Side-chain swaps in a nanobody directed at the cysteine-rich protein YhjQ

The helical site examined on the cysteine-rich protein YhjQ poses a mixed chemical problem. Glutamates, lysines and glutamines lie alongside a few nonpolar side chains, so a binder has to cover greasy surface while compensating the polar groups it strips of water. All structures and outcomes described here are computed, and none of the predicted effects on binding has been tested by experiment.

Target sequence: MAHEQHQQLLKTLHECMEACNHCFDACLEEEDVKMMAECIRLDRECADMCAYLEQAITRNSPFVKELAGVCAAICEACGNECQKHNHVHCQKCAEACFECAMACKAAA

Starting nanobody sequence: QLQLVESGGGLVQAGGSMRLSCAASGTVFLFNVGWHRQAPGKQRELVAKIIGEYPRYDDSVKGRFTISRDNTKNTVYLQMNSLKVEDTAVYYCAAELSRHDDYTYWGQGTQVTVSS

A model of the two together, with the target as the first chain:
């Protein structure tokens, strides 16, 4: 019941984690890695938070609402940073982060 | 089938303002909505897009154009201020239902003409 109600959120969290991890790795391969530093940091934060919230939901944590609020804030920050960069991996990551932020706000 | 209907276009003097609307049929959530424009003889270009509540703009319109949405009306708006003759184009609304959607839904277009 609660798990079924969160099925779309779980999918969104997983995809955001994947996009942020992919972007993290791709940024490290960029010629000017220093230019990508804030994107790299926020990709790490966002991927870890999305993974943690997914786990909290599946085990019916009583703190899902609070965690969703934090996750939304991190996803917004990551999305805003990634959209500044013209690399495809950054643009796709930004889209995933914004979708995830909206889903997390709805759960908060 | 999702239908997108643009409205609000017309003739306006340079320096003027205009608001375009893109209304979606049904109750479908529009994940990624963009306004594109195509001037005569030019390729269609993205002007502004909104992912949920997060807007982004082409540099040529930053500070002059604002994209927004009203989910209660299933409508996305483009507020265009300080219009220039070079903003003259057919403006199209385009939407995608999910981040991974390969299919883009397009409206019919609305003409915006900016006279000097």
């Amino acid at each position: 019941m609660a798990h079924e109600q969160h099925q779309q959120l779980l999918k969104t969290l997983h995809e955001c984690m994947e996009a942020c991890n992919h972007c993290f790795d791709a940024c490290l391969e960029e010629e000017d890695v220093k230019m990508m530093a804030e994107c790299i940091r926020l990709d790490r934060e966002c991927a870890d938070m999305c993974a943690y919230l997914e786990q909290a939901i599946t085990r019916n944590s009583p703190f899902v609402k609070e965690l969703a609020g934090v996750c939304a804030a991190i996803c917004e920050a990551c999305g805003n940073e990634c959209q500044k960069h013209n690399h495809v991996h950054c643009q796709k990551c930004a889209e995933a982060c914004f979708e995830c932020a909206m889903a997390c706000k709805a759960a908060a | 089938q999702l239908q997108l209907v643009e409205s609000g276009g017309g003739l306006v003097q340079a320096g003027g303002s205009m608001r375009l609307s893109c209304a979606a049929s049904g109750t479908v959530f529009l994940f990624n909505v963009g306004w594109h424009r195509q001037a005569p003889g030019k390729q269609r270009e993205l002007v502004a897009k909104i992912i949920g509540e997060y807007p982004r703009y082409d540099d040529s319109v930053k500070g002059r154009f604002t994209i927004s949405r009203d989910n209660t009306k299933n409508t996305v708006y483009l507020q265009m201020n300080s219009l220039k003759v070079e903003d003259t184009a057919v403006y199209y609304c385009a939407a995608e239902l999910s981040r991974h959607d390969d299919y883009t839904y397009w409206g019919q277009g609305t003409q915006v003409t900016v006279s000097s």

Numbering is sequential along each chain and follows no antibody scheme. The starting nanobody meets the target through all three binding loops, CDR1, CDR2 and CDR3. Each variant is made from the running best and compared with it.

The first variant, I51W+P55Q, alters CDR2, where Ile51 rests against the target's Glu95 and Phe98 and Pro55 grazes its Gln83. The modelled interface deteriorates, and no reliable binding pose emerges. Tryptophan may be too bulky here, although removing proline could also loosen the loop.

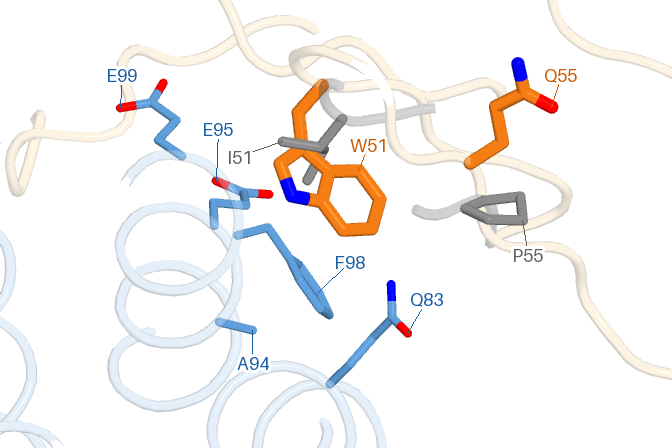
I51W+P55Q is shown with the old side chains in gray, the new ones in orange and target residues, including Gln83, Glu95 and Phe98, in blue. These views use one predicted model apiece and draw its polar contacts as dashes; the text counts only contacts that most of the models share.

I51V alone trims one carbon from the isoleucine lying on target Glu95 and Phe98. This swap makes the modelled interface deteriorate, leaving the nanobody's placement uncertain. The reach of isoleucine probably helps seat CDR2.

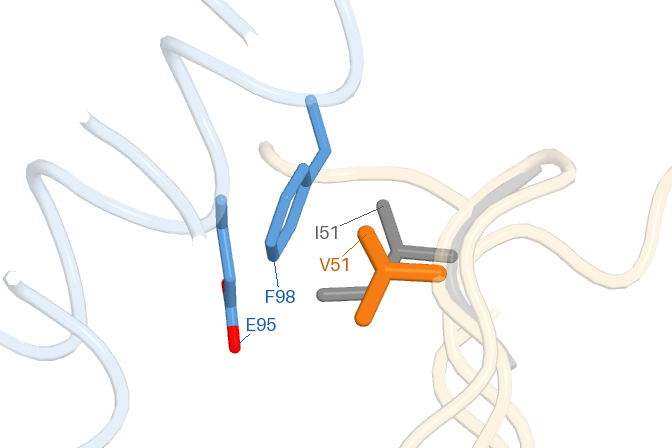
I51V is shown beside target Glu95 and Phe98.

F29L+Y54L replaces CDR1's Phe29, which has no lasting target contact, and CDR2's Tyr54, which hydrogen-bonds to target Glu76 and Lys105 and lies against Glu76, Phe98 and Ala101. The modelled interface holds roughly level, and the starting design remains the running best. The nanobody shifts, bringing Leu29 onto target Met102 and Leu54 onto target Ala94, Glu95 and Phe98, while its Arg56 gains a salt bridge to Glu95. The new contacts may offset those lost with the tyrosine.

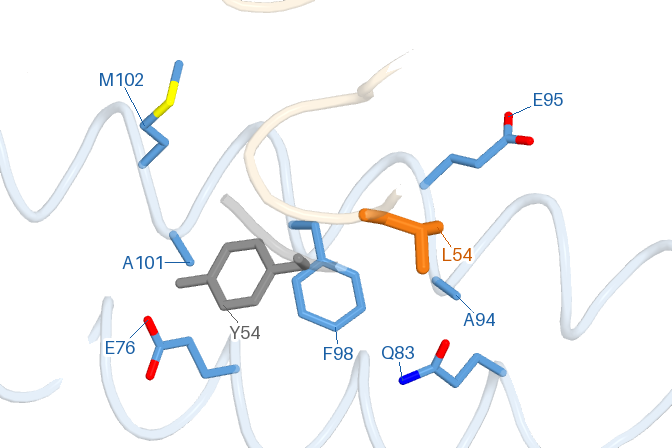
Y54L is shown with target residues including Glu76, Ala94, Glu95 and Phe98.

G52Y puts a large aromatic side chain on a CDR2 glycine that only brushes target Met102. The modelled interface improves greatly, and this variant becomes the running best. Tyr52 lies across the target's Phe98, Glu99 and Met102 and hydrogen-bonds to Glu99. Tyrosine seems to suit this spot because its ring covers nonpolar surface while its hydroxyl can satisfy a nearby carboxylate. Neighbouring contacts adjust too: the binder's Pro55 backbone and Arg56 gain hydrogen bonds to target Gln83 and Asn86, respectively, and its Phe31 moves from target Glu99 to Glu95.

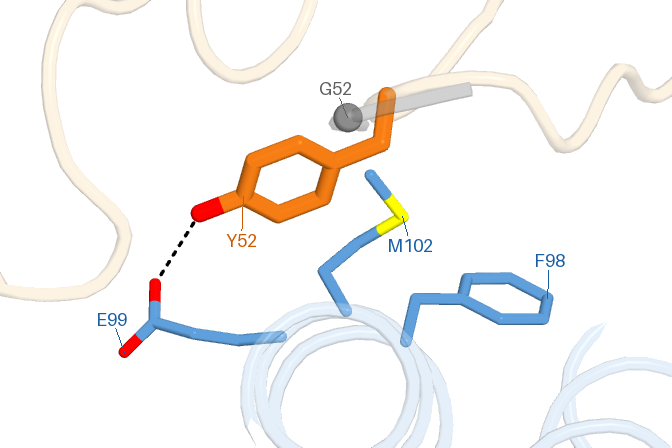
G52Y is shown against target Phe98, Glu99 and Met102.

With Tyr52 carried forward, K49Q+Y54H changes two more CDR2 residues. Lys49 hydrogen-bonds to target Gln91, while Tyr54 bonds to target Glu76 and Lys105 and also touches Phe98 and Met102. Here the modelled interface deteriorates. Gln49 bonds to target Gln83 and Gln91, and His54 retains Glu76 and Phe98 and adds a backbone bond to Gln83. However, histidine misses Lys105 and Met102, and the binder's Tyr52 loses its bond to target Glu99. These losses may outweigh the gains, though neither swap is isolated.

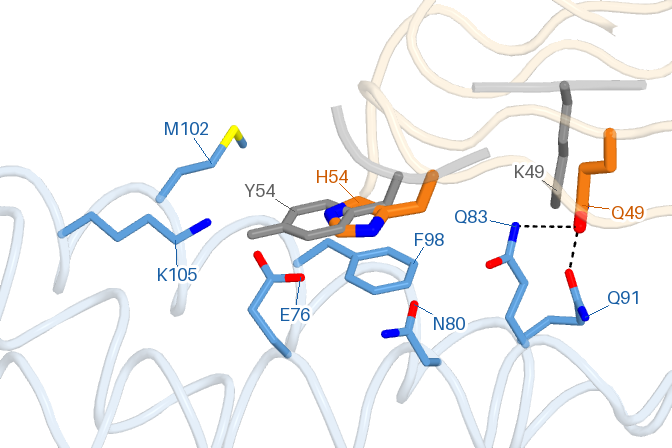
K49Q+Y54H is shown with target residues including Glu76, Gln83, Gln91 and Lys105.

R56I+R99T removes two binder arginines. Arg56 in CDR2 leans on target Gln83 and hydrogen-bonds to its backbone, as well as to Asn86 and Gln91. Arg99 in CDR3 forms salt bridges with target Glu15 and Glu99 and lies along Glu95 and Ala96. The modelled interface deteriorates sharply, with no dependable pose. Losing two positive charges against a glutamate-rich surface is a plausible cause.

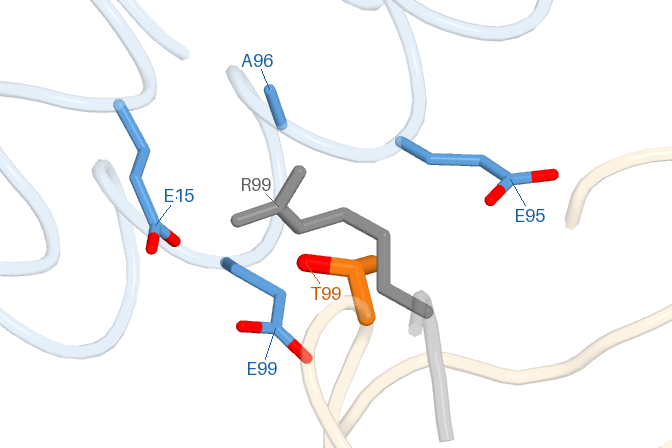
R99T is shown near target Glu15, Glu95, Ala96 and Glu99.

In K49G+E53Y, the binder exchanges Lys49, the partner of target Gln91, and Glu53, which pairs with target Lys105 and touches Met102 but sits near the like-charged Glu76. A large deterioration of the modelled interface follows. Gly49 makes no steady contact, Tyr53 keeps only Met102, and the binder's Arg56 loses its bond to target Asn86. Relief from repulsion apparently fails to repay the lost salt bridge and hydrogen bonds.

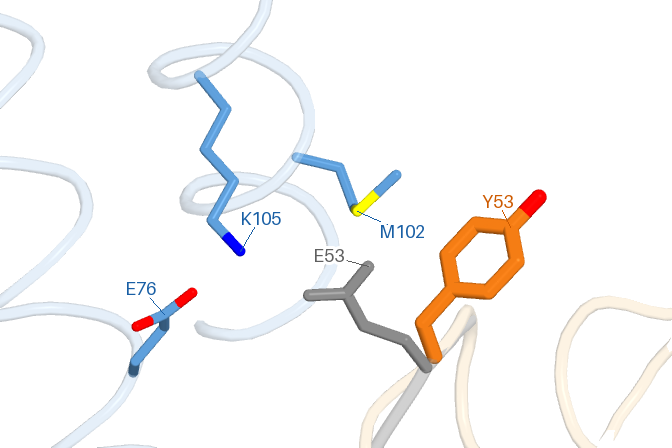
E53Y is shown beside target Glu76, Met102 and Lys105.

V28I+R56Y enlarges a CDR1 valine that has no regular target contact and replaces the arginine engaging target Gln83, Asn86 and Gln91. The modelled interface deteriorates severely, and the nanobody cannot be placed with confidence. Either the loss of arginine's hydrogen bonds or a disturbance within CDR1 could contribute.

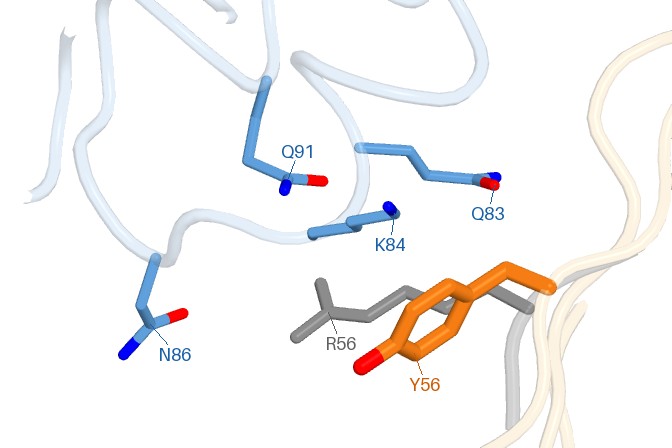
R56Y is shown with target Gln83, Lys84, Asn86 and Gln91.

F31P+R56F changes that same arginine together with CDR1's Phe31, which rests on target Glu95. Again the modelled interface deteriorates greatly, yielding no trustworthy pose. Proline restricts the backbone and a phenylalanine side chain cannot replace arginine's hydrogen bonds, so both swaps are possible causes.

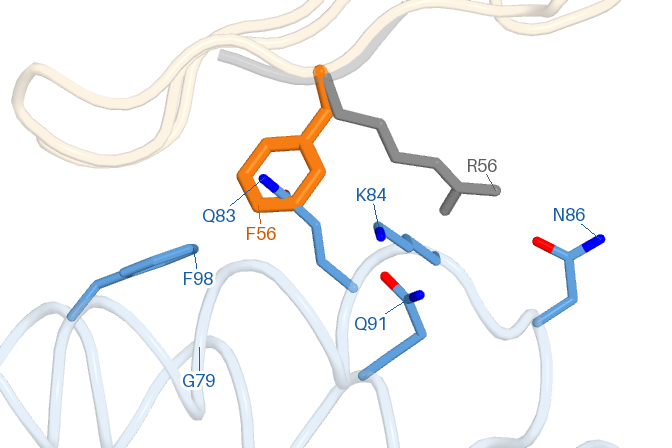
R56F is laid onto the earlier design's pose, near target Gln83, Asn86 and Gln91.

I51V+Y52F makes two small subtractions in CDR2, where Ile51 touches target Phe98 and Tyr52 covers target Phe98, Glu99 and Met102 while bonding to Glu99. With this pair the modelled interface deteriorates. Both new residues keep their packing partners, but Phe52 lacks the hydrogen bond. That suggests a role for the hydroxyl, although I51V was unfavourable by itself and may share responsibility.

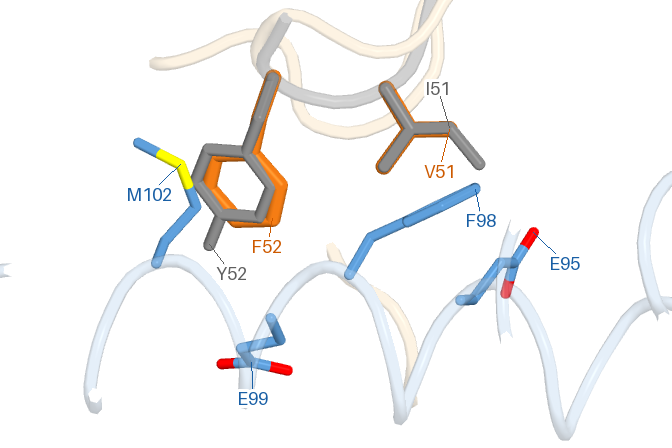
I51V+Y52F is shown against target Glu95, Phe98, Glu99 and Met102.

Y54I+R56N replaces the binder tyrosine that bridges target Glu76 and Lys105 and the arginine that reaches target Gln83, Asn86 and Gln91. The modelled interface deteriorates steeply, and no convincing pose remains. Shortening both side chains probably removes too much of CDR2's polar contact at once.

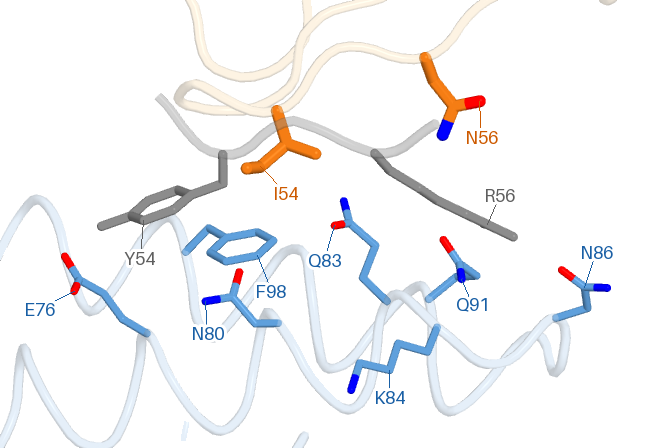
Y54I+R56N is shown with target residues including Glu76, Gln83, Asn86 and Phe98.

F31Y adds only a hydroxyl to the CDR1 ring lying on target Glu95. The result is a large deterioration in the modelled interface. Without a reliable pose, contacts cannot explain it, though the hydroxyl may lack room or a bonding partner.

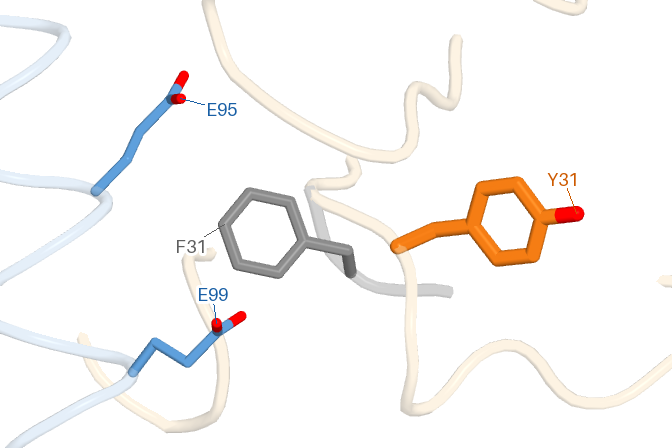
F31Y is laid onto the earlier design's pose, beside target Glu95 and Glu99.

R56Y+E96R exchanges the arginine bonded to target Gln83, Asn86 and Gln91 and reverses the charge of CDR3's Glu96, which lies near target Glu95. The modelled interface improves, and both swaps join G52Y in the running best. Arg96 forms a salt bridge with Glu95, although it also approaches the target's positive Lys92. Tyr56 simply rests on Gln83, and the binder's His100 loses a hydrogen bond to target Glu15. Turning repulsion into attraction is the likeliest benefit, since R56Y fared poorly alongside V28I, but neither swap is tested alone.

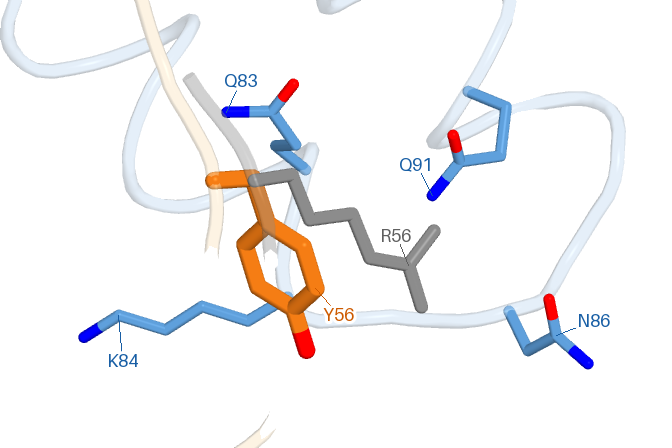
R56Y is shown near target Gln83, Lys84, Asn86 and Gln91.

Y54I+D102N alters the binder's Tyr54, which contacts target Glu76, Phe98, Met102 and Lys105, and neutralizes CDR3's Asp102, which forms a salt bridge with target Lys92. The modelled interface deteriorates heavily. Ile54 touches only Phe98, and Asn102 has no stable partner. The binder's Tyr52 also loses its bond to target Glu99 and its Glu53 leaves target Met102, suggesting that the disturbance spreads along CDR2.

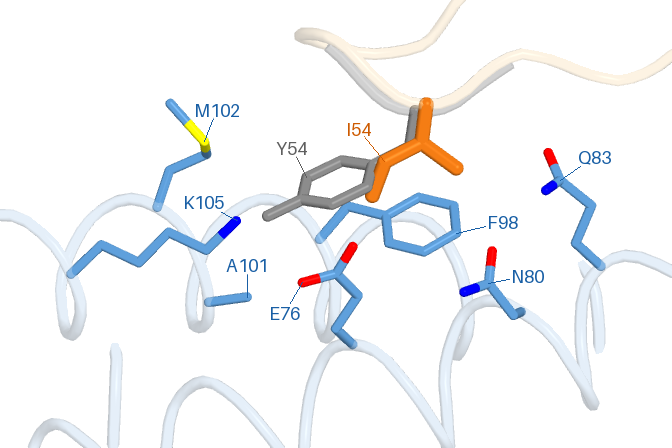
Y54I is shown with target residues including Glu76, Phe98, Met102 and Lys105.

Y54V+D102S places smaller residues at the same two positions, which face the target's Glu76 and Lys105 pair and its Lys92. Deterioration of the modelled interface is again large. Val54 keeps only target Phe98, Ser102 makes no lasting contact, and the same neighbouring CDR2 contacts disappear. The shared pattern points to lost polar interactions without separating the two positions.

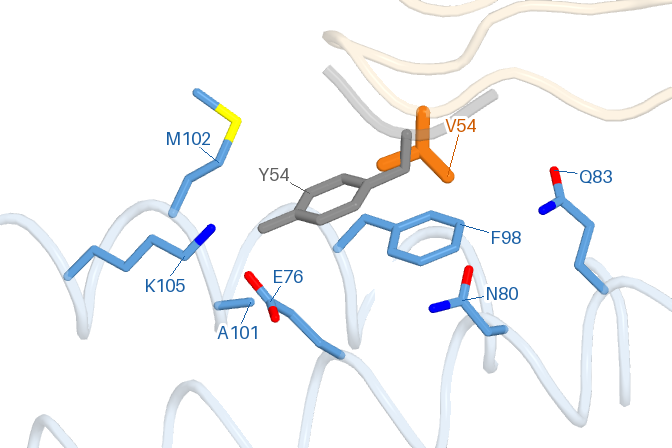
Y54V is shown with target residues including Glu76, Phe98, Met102 and Lys105.

Y54L by itself replaces the ring that lies on target Phe98 and Met102 and bonds to Glu76 and Lys105. The modelled interface deteriorates greatly, and no clear pose is found. Leucine's nonpolar bulk appears unable to stand in for tyrosine in this arrangement. Its earlier tolerance alongside F29L came with a shifted pose, which may be unavailable to the running best.

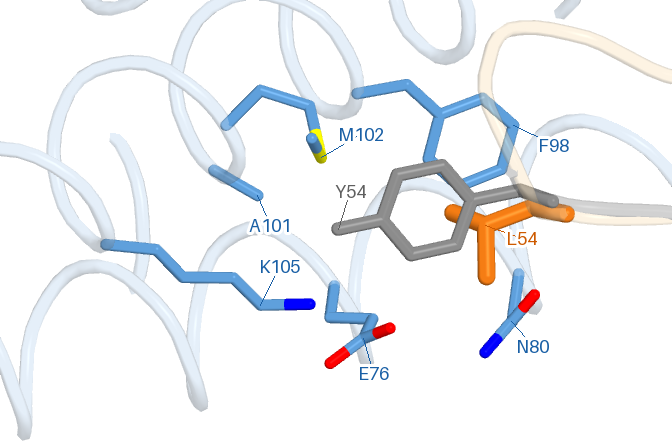
Y54L is shown with target residues including Glu76, Phe98, Met102 and Lys105.

Y52M+R99F replaces the binder's Tyr52, seated on target Phe98, Glu99 and Met102, and its Arg99, paired with target Glu15 and Glu99. The modelled interface deteriorates by a wide margin. Met52 reaches only Met102, while Phe99 lies against target Glu15, Lys92, Glu95 and Ala96 without forming salt bridges. The binder's His100 regains its bond to Glu15, but its Glu53 loses target Lys105. The added packing seems a poor exchange for the lost charge pairs and tyrosine contacts.

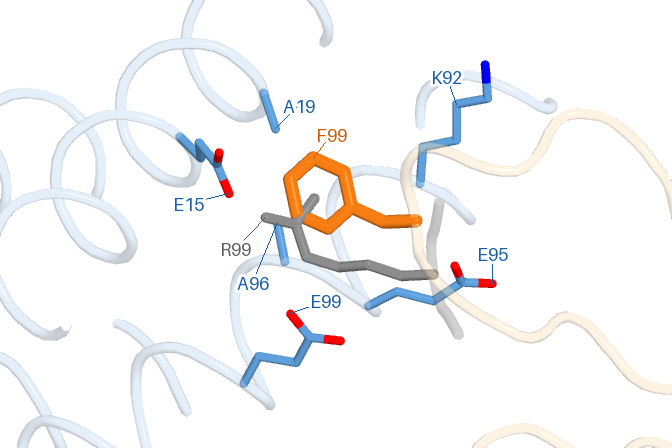
R99F is shown with target residues including Glu15, Lys92, Glu95 and Glu99.

The best design overall is G52Y+R56Y+E96R. Its modelled interface is greatly improved over the start and is predicted with confidence.

Final nanobody sequence: QLQLVESGGGLVQAGGSMRLSCAASGTVFLFNVGWHRQAPGKQRELVAKIIYEYPYYDDSVKGRFTISRDNTKNTVYLQMNSLKVEDTAVYYCAARLSRHDDYTYWGQGTQVTVSS

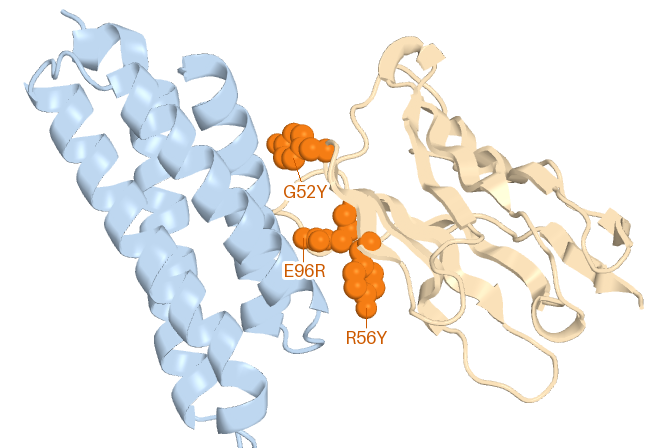
The whole final complex is shown with the target in pale blue, the binder in pale orange and the side chains that differ from the start as orange spheres.

The predictions favour a binder whose CDR2 covers the target's Phe98 and Met102 with side chains that can also bond to the surrounding charges. Tyrosine does this at binder position 52, reaching target Glu99, and at position 54, reaching target Glu76 and Lys105. Isoleucine at 51 adds packing on Phe98, and phenylalanine at 31 rests on target Glu95. The binder's Asn32 and Lys49 supply hydrogen bonds to target Glu95 and Gln91, respectively.

Around this core, the models favour matched charges: binder Arg96 for target Glu95, Arg99 for target Glu15 and Glu99, Asp102 for target Lys92, and Glu53 for target Lys105. Support for each pairing comes from combined swaps, and tyrosine at binder position 56 is favoured only in the company of Arg96. The predictions argue against shortening the binder's Ile51, adding a hydroxyl to its Phe31, placing an aliphatic residue at 54 once Tyr52 is present, or trading its salt bridges for uncharged side chains.